# Designing a minibinder against 4a-hydroxytetrahydrobiopterin dehydratase

The target was 4a-hydroxytetrahydrobiopterin dehydratase from Candidatus Adlerbacteria.

Target sequence: MSRMGLFYIGWTTDIGGQKICRIFEFNNFVEAVRFVNEIATITEEAWHHPDVHIFYNKVVLDLTTHDVSGVSEKDYILAGKIDEISK

Starting binder sequence: MREFEILPRPEYAILSRRSEDGETRYLVQFIVRLVDGSYEEAGFETEDESLAREVYRLYESGEFDELAEVLIRHGDVDFSRNEDGSYTLREFD

Backbone model:
Amino acid sequence: MSRMGLFYIGWTTDIGGQKICRIFEFNNFVEAVRFVNEIATITEEAWHHPDVHIFYNKVVLDLTTHDVSGVSEKDYILAGKIDEISK
Amino acid sequence: MREFEILPRPEYAILSRRSEDGETRYLVQFIVRLVDGSYEEAGFETEDESLAREVYRLYESGEFDELAEVLIRHGDVDFSRNEDGSYTLREFD
Repeated sequence: MSRMGLFYIGWTTDIGGQKICRIFEFNNFVEAVRFVNEIATITEEAWHHPDVHIFYNKVVLDLTTHDVSGVSEKDYILAGKIDEISK
Repeated sequence: MREFEILPRPEYAILSRRSEDGETRYLVQFIVRLVDGSYEEAGFETEDESLAREVYRLYESGEFDELAEVLIRHGDVDFSRNEDGSYTLREFD
């Protein structure tokens, strides 16, 4: 069975196993930017950075490890830290 | 029922696989821009891997009219094509 809808789910792995992705929603643009700034701090400390897409009050984060051409433990560790910030 | 007027091209999409209790489902998540300038997430979920891959391929290739037709055919929502090239999406509860 197929359906369209609004889905707010956690981190997902793309079908090819090349990245993990999550879409976050905030009340407004200011809160979205605040979230990105908090992420910037932890990603500089870890020297491992997501691709960040901001669509007004929505933030999309893609995590991958380029030197292994896919997803590594670094990506899952960072995702966990990001989830704690988003709480 | 909620209605959305969306622009024809999704701004972002990802195809993913989720397994829960031995069931595998495929999800294509889109970020779509509404005609009022805001953004929404819309998802297409199916048990049919080949269908999900077709939906994502149409997005990747920029075949957005065919994408809309496939979603209308297989989703439980209505799209209506407006004169200005946007779509009206109706979501039924």

Every structure and outcome described here was computed, and none comes from a binding measurement.

## Step 1: Arg18Gly

Arg18, on the binder's second strand, lay against the target's Ile9 and Thr12. As a result of Arg18Gly, predicted affinity was neither gained nor lost, and the starting design remained the baseline.

Glycine has no side chain, and it made no lasting contact with the target. The arginine's contacts with this loop were apparently dispensable.

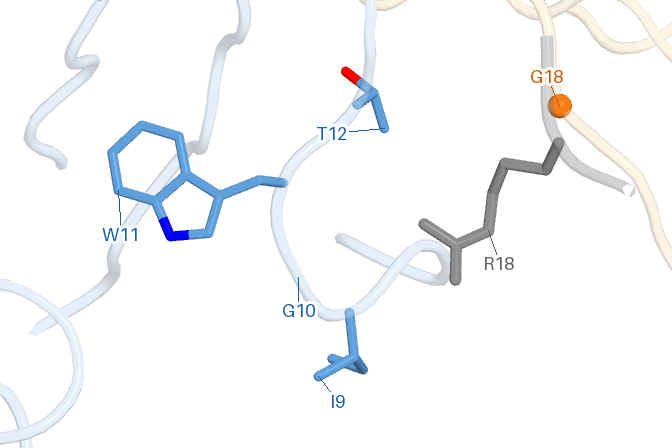
Arg18Gly near the target's Ile9 and Thr12, with the old side chain in gray, the new residue in orange and target residues in blue. Throughout, dashed lines are the polar contacts of just the one model drawn; some don't hold up in repeat predictions, and the text doesn't count them.

## Step 2: Glu45Trp/Gly75Tyr

Glu45, on the binder's fifth strand, paired its backbone with the target's Arg3 and formed a salt bridge to the same residue. Gly75, in a binder loop, only grazed the target's Ser2, Arg3 and Met4. The double mutant was classed as neutral for predicted affinity and was set aside.

Tyr75 settled against all of those target residues. Trp45 gave up both links to Arg3 and made a backbone hydrogen bond to Ser2, while the binder's Asp78 picked up a salt bridge to Arg3. Gains and losses may have cancelled.

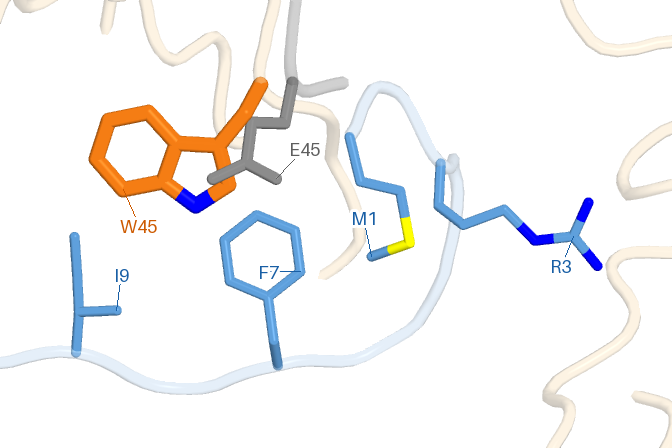
Glu45Trp with the target's Met1, Arg3, Phe7 and Ile9.

## Step 3: Glu47Asn

Glu47, in the loop after the binder's fifth strand, hardly reached the target's Met1. The Glu47Asn variant's modelled affinity seemed the same as the baseline's, so the mutation was not kept.

Asn47 formed a hydrogen bond to the backbone of Met1. Chain ends are often mobile and exposed to water, which could explain why this bond added so little.

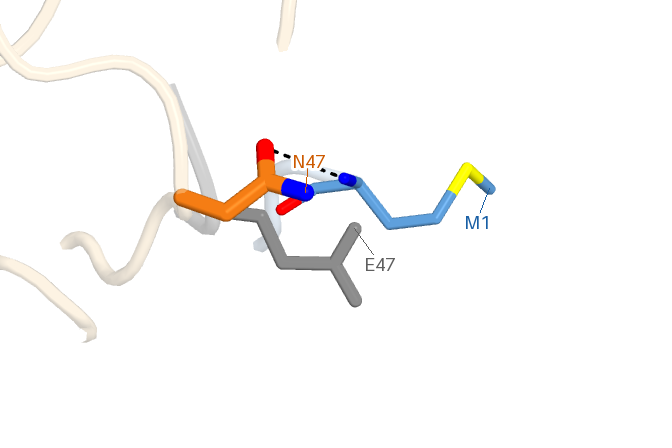
Glu47Asn beside the target's Met1.

## Step 4: Ile14Tyr/Asp76Tyr

The binder's Ile14, on the second strand, rested on the target's Asp14 and Cys21, and its loop residue Asp76 touched the target's Arg3. Together, the mutations left the binder neither more nor less potent in predicted binding, and neither was retained.

Tyr14 hydrogen-bonded to the backbone of the target's Thr12 and Asp14 and also reached Lys19, while Tyr76 stayed against Arg3. Elsewhere, the binder's Tyr39 lost its backbone hydrogen bond to the target's Lys58, and its Val77 left the target's Met4, possibly offsetting the additions.

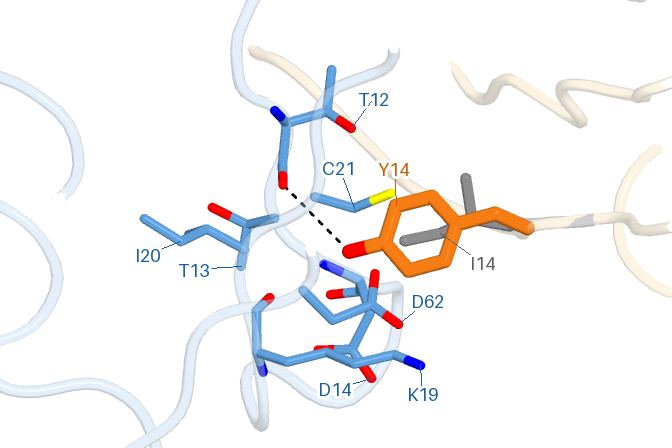
Ile14Tyr among the target's Thr12, Asp14, Lys19 and Cys21.

## Step 5: Glu91Ile

Glu91, on the binder's seventh strand, only brushed the target's Gly5 and Leu6. All told, the Glu91Ile variant was predicted to bind more strongly, and it became the new baseline.

Ile91 packed against both target residues. This patch offers no positive charge to pair with a glutamate, and a carboxylate is costly to remove from water. A branched hydrocarbon side chain was probably the better match.

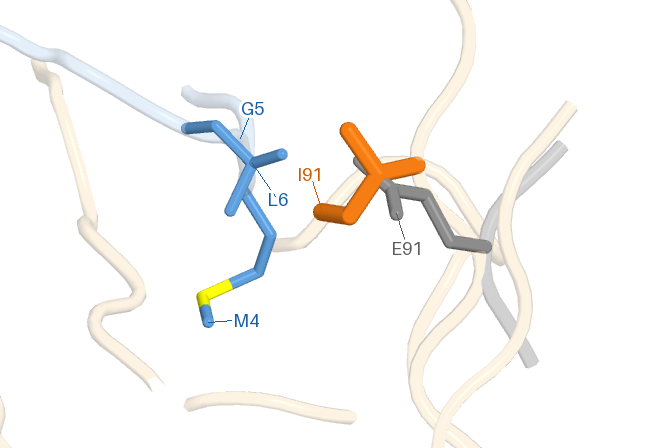
Glu91Ile next to the target's Met4, Gly5 and Leu6.

## Step 6: Tyr12Gln/Glu47Phe

Tyr12, on the binder's second strand, contacted the target's Cys21, His53, Phe55 and Val60 and hydrogen-bonded to Asp62. In this baseline, the binder's loop residue Glu47 shared a backbone hydrogen bond with the target's Met1. Computationally, the double mutant bound less favorably than the baseline, and it was dropped.

Gln12 held on to Phe55 alone, and Phe47 scarcely met Met1. Losing a broad aromatic ring with a hydrogen-bonding tip is a plausible cause, although the two mutations were not tested separately.

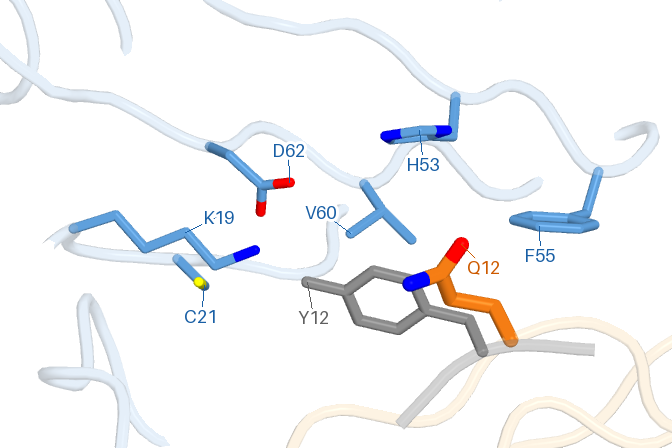
Tyr12Gln facing the target's Cys21, His53, Phe55, Val60 and Asp62.

## Step 7: Gly43Ala

Gly43, on the binder's fifth strand, formed a backbone hydrogen bond with the target's Gly5. With Gly43Ala, predicted affinity was gained, and the mutation joined Ile91 in the baseline.

Ala43 preserved that bond and placed its methyl group against the target's Phe7. It likely filled a small hydrophobic gap. Alanine also restricts the backbone more than glycine, which may have steadied the strand pairing.

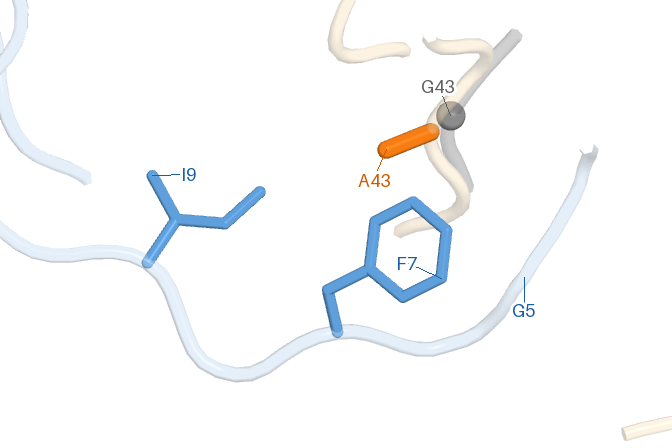
Gly43Ala with the target's Gly5, Phe7 and Ile9.

## Step 8: His74Gln

His74, on the binder's second helix, had only glancing contact with the target's Ser2 and Arg3. The predictions classed His74Gln as affinity-neutral, and the baseline stood.

Gln74 leaned on Ser2. Exchanging one polar side chain for another at the rim of the interface presumably buried too little extra surface to matter.

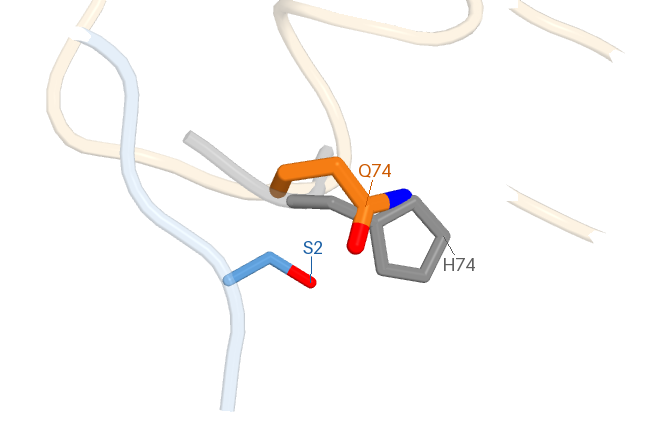
His74Gln beside the target's Ser2.

## Step 9: Thr46Gln

Thr46, on the binder's fifth strand, sat against the target's Ser2 and hydrogen-bonded to it. The Thr46Gln variant appeared to match the baseline in computed affinity and was not carried forward.

Gln46 still touched Ser2 but lost the hydrogen bond. Like step 3, this suggested that individual polar bonds at the very tip of the target chain counted for little.

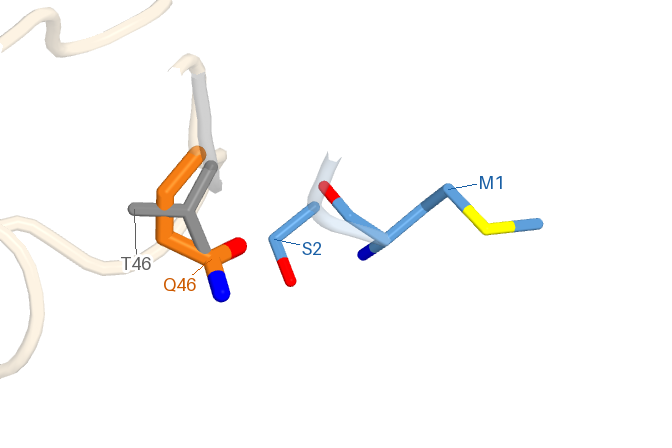
Thr46Gln near the target's Met1 and Ser2.

## Step 10: Ala43Leu

The binder's Ala43 paired with the target's Gly5 through the fifth strand's backbone and touched Phe7 with its side chain. Ala43Leu made the binder less potent in predicted binding, so alanine stayed.

Leu43 kept both interactions and extended to the target's Ile9, but the binder's Leu27 lost its own contact with Ile9. With alanine outperforming both glycine and leucine, the space seems to suit a methyl group, and anything much larger may crowd its neighbors.

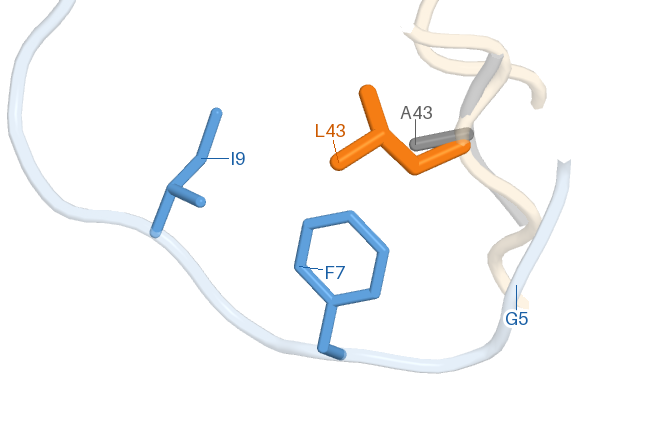
Ala43Leu with the target's Gly5, Phe7 and Ile9.

## Step 11: Ala42Pro

Ala42, in the loop leading into the binder's fifth strand, skimmed the target's Met4, Gly5 and Leu6. Overall, Ala42Pro gave stronger predicted binding and was added to the baseline.

Pro42 packed against Met4, and the neighboring binder residue Glu41 formed a salt bridge with the target's Lys58, though it also came near the like-charged Glu25. Proline's ring is both nonpolar and rigid, so it may have supplied packing while holding the loop in a shape suited to binding.

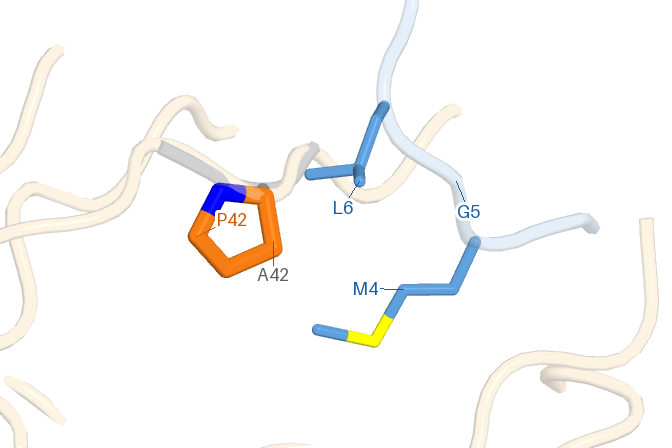
Ala42Pro alongside the target's Met4, Gly5 and Leu6.

## Step 12: Leu58Ala

Leu58, on the binder's first helix, had no persistent contact with the target. In the computation, the Leu58Ala variant bound comparably to the baseline, and it was not adopted.

Ala58 was also out of the target's reach. Some contacts shifted elsewhere, but an unchanged result was unsurprising for a position away from the interface.

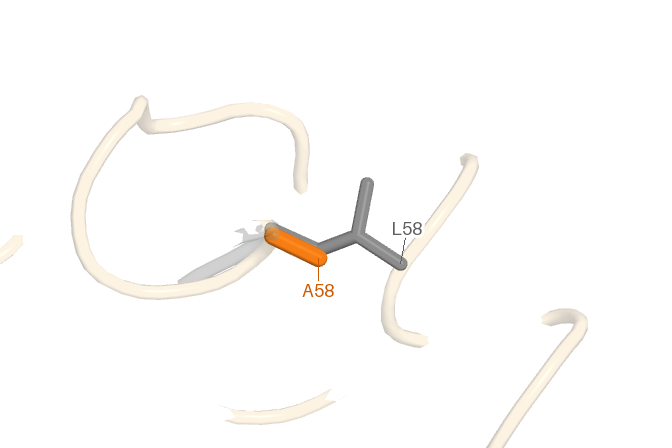
Leu58Ala, with no target residue close enough to be drawn.

## Step 13: Gln29Ile

Gln29, on the binder's third strand, lay across the target's Ile9 and Ile23. Predicted affinity neither rose nor fell as a result of Gln29Ile, and glutamine was retained.

Ile29 touched Ile9 but no longer Ile23. Any benefit from a more hydrophobic side chain may have been balanced by its shorter reach.

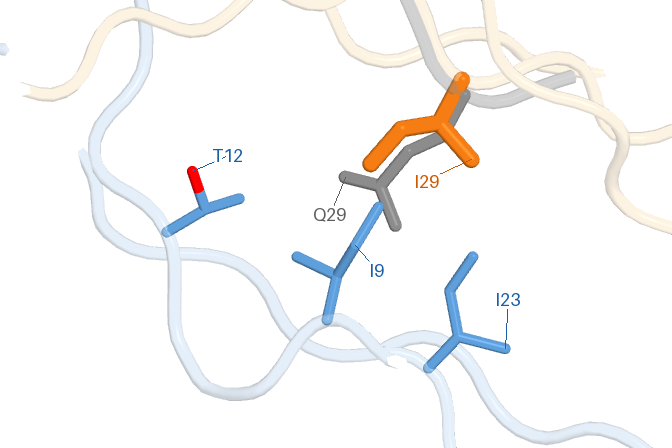
Gln29Ile with the target's Ile9, Thr12 and Ile23.

## Step 14: Glu11Ile

Glu11, in the loop before the binder's second strand, by now made only faint contact with the target's Phe55. Glu11Ile fell into the neutral class for modelled affinity, leaving the baseline unchanged.

Ile11 packed against Phe55, while the binder's Tyr39 lost contact with that ring. The same substitution had helped at position 91, but here it may simply have traded one partner of Phe55 for another.

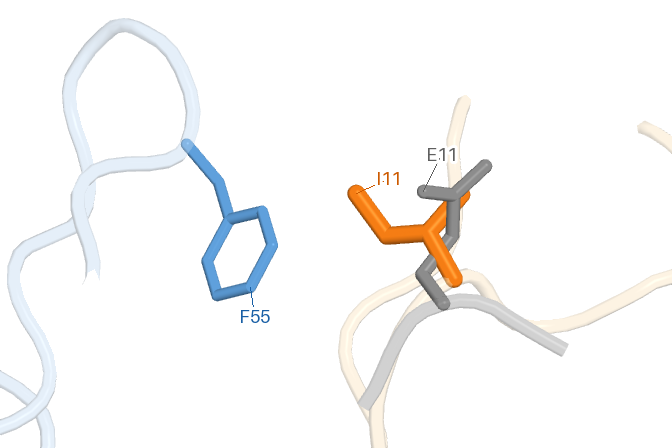
Glu11Ile next to the target's Phe55.

## Step 15: Leu15Phe/Arg18Gly

Leu15, on the binder's second strand, met the target's Ile15 through both side-chain packing and a backbone hydrogen bond. Arg18, on the same strand, now sat near the target's similarly charged Arg3. The double mutant's predicted affinity appeared lower than the baseline's, and both mutations were discarded.

Phe15 kept the leucine's interactions and Gly18 made no stable contact, but the binder's Arg53 lost its hold on the target's Ile15. Arg18Gly alone had been neutral in step 1, which casts suspicion on the bulkier phenylalanine. That test used an earlier baseline, however, so the cause remained uncertain.

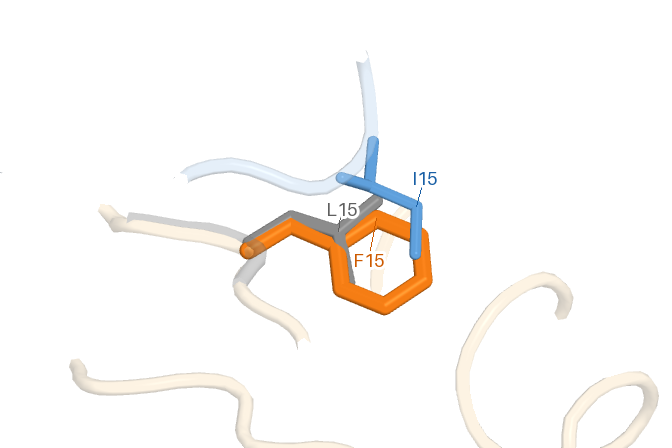
Leu15Phe against the target's Ile15.

## Step 16: Glu41Pro/Asp76Asn

The binder's loop residue Glu41 formed a salt bridge with the target's Lys58 but also lay close to the negatively charged Glu25. Asp76, in another binder loop, no longer had a steady target contact. The pair rendered the binder more potent in predicted binding, and both mutations were kept.

Pro41 gave up the salt bridge and packed against the target's Ile23, Glu25 and Lys58. Asn76 contacted the target's Arg3 and Met4 and hydrogen-bonded to the Met4 backbone, something its amide can do as a donor as well as an acceptor. Relief of repulsion at position 41 may have helped, although the binder's Glu40 now approached Glu25. Neither mutation can be credited alone.

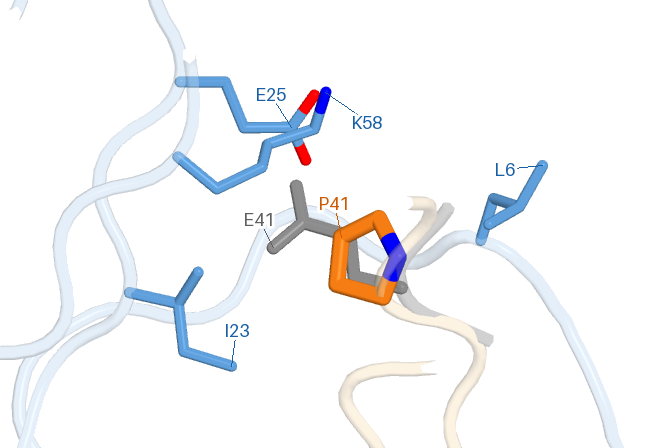
Glu41Pro with the target's Leu6, Ile23, Glu25 and Lys58.

## The resulting design

The best design carried Glu41Pro/Ala42Pro/Gly43Ala/Asp76Asn/Glu91Ile. It was predicted to bind far better than the starting design, with a confidently modelled interface.

Final binder sequence: MREFEILPRPEYAILSRRSEDGETRYLVQFIVRLVDGSYEPPAFETEDESLAREVYRLYESGEFDELAEVLIRHGNVDFSRNEDGSYTLRIFD

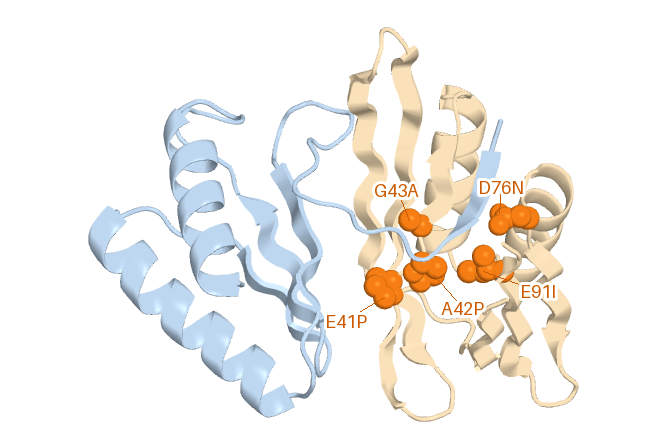
The whole final complex, with the target in pale blue, the binder in pale orange and side chains that differ from the start as orange spheres.

## What this target wants from a binder

The predictions favored backbone pairing backed by closely fitted nonpolar side chains. Binder positions 43 and 45 paired with the target's Gly5 and Arg3, while positions 15 and 17 paired with its Ile15 and Thr13.

The clearest gains came along the target's stretch from Met4 to Phe7. There, the models preferred alanine at binder position 43, proline at 42 and a hydrophobic isoleucine at 91, with the binder's Leu71, Val77 and Leu89 also surrounding Met4. Proline at 41 and asparagine at 76 were favored as a pair.

On the target's sheet, the binder's Tyr12, Ile31 and Tyr39 covered the surface around Phe55 and Val60. The predictions supported keeping an aromatic, hydrogen-bonding residue at binder position 12 and leucine at 15, though both conclusions rest on double mutants.

They argued against a bulky side chain at binder position 43 and an acidic one at 91. Changes aimed at the target's Met1 and Ser2 offered no predicted benefit, nor did added hydrophobicity that merely exchanged one contact for another.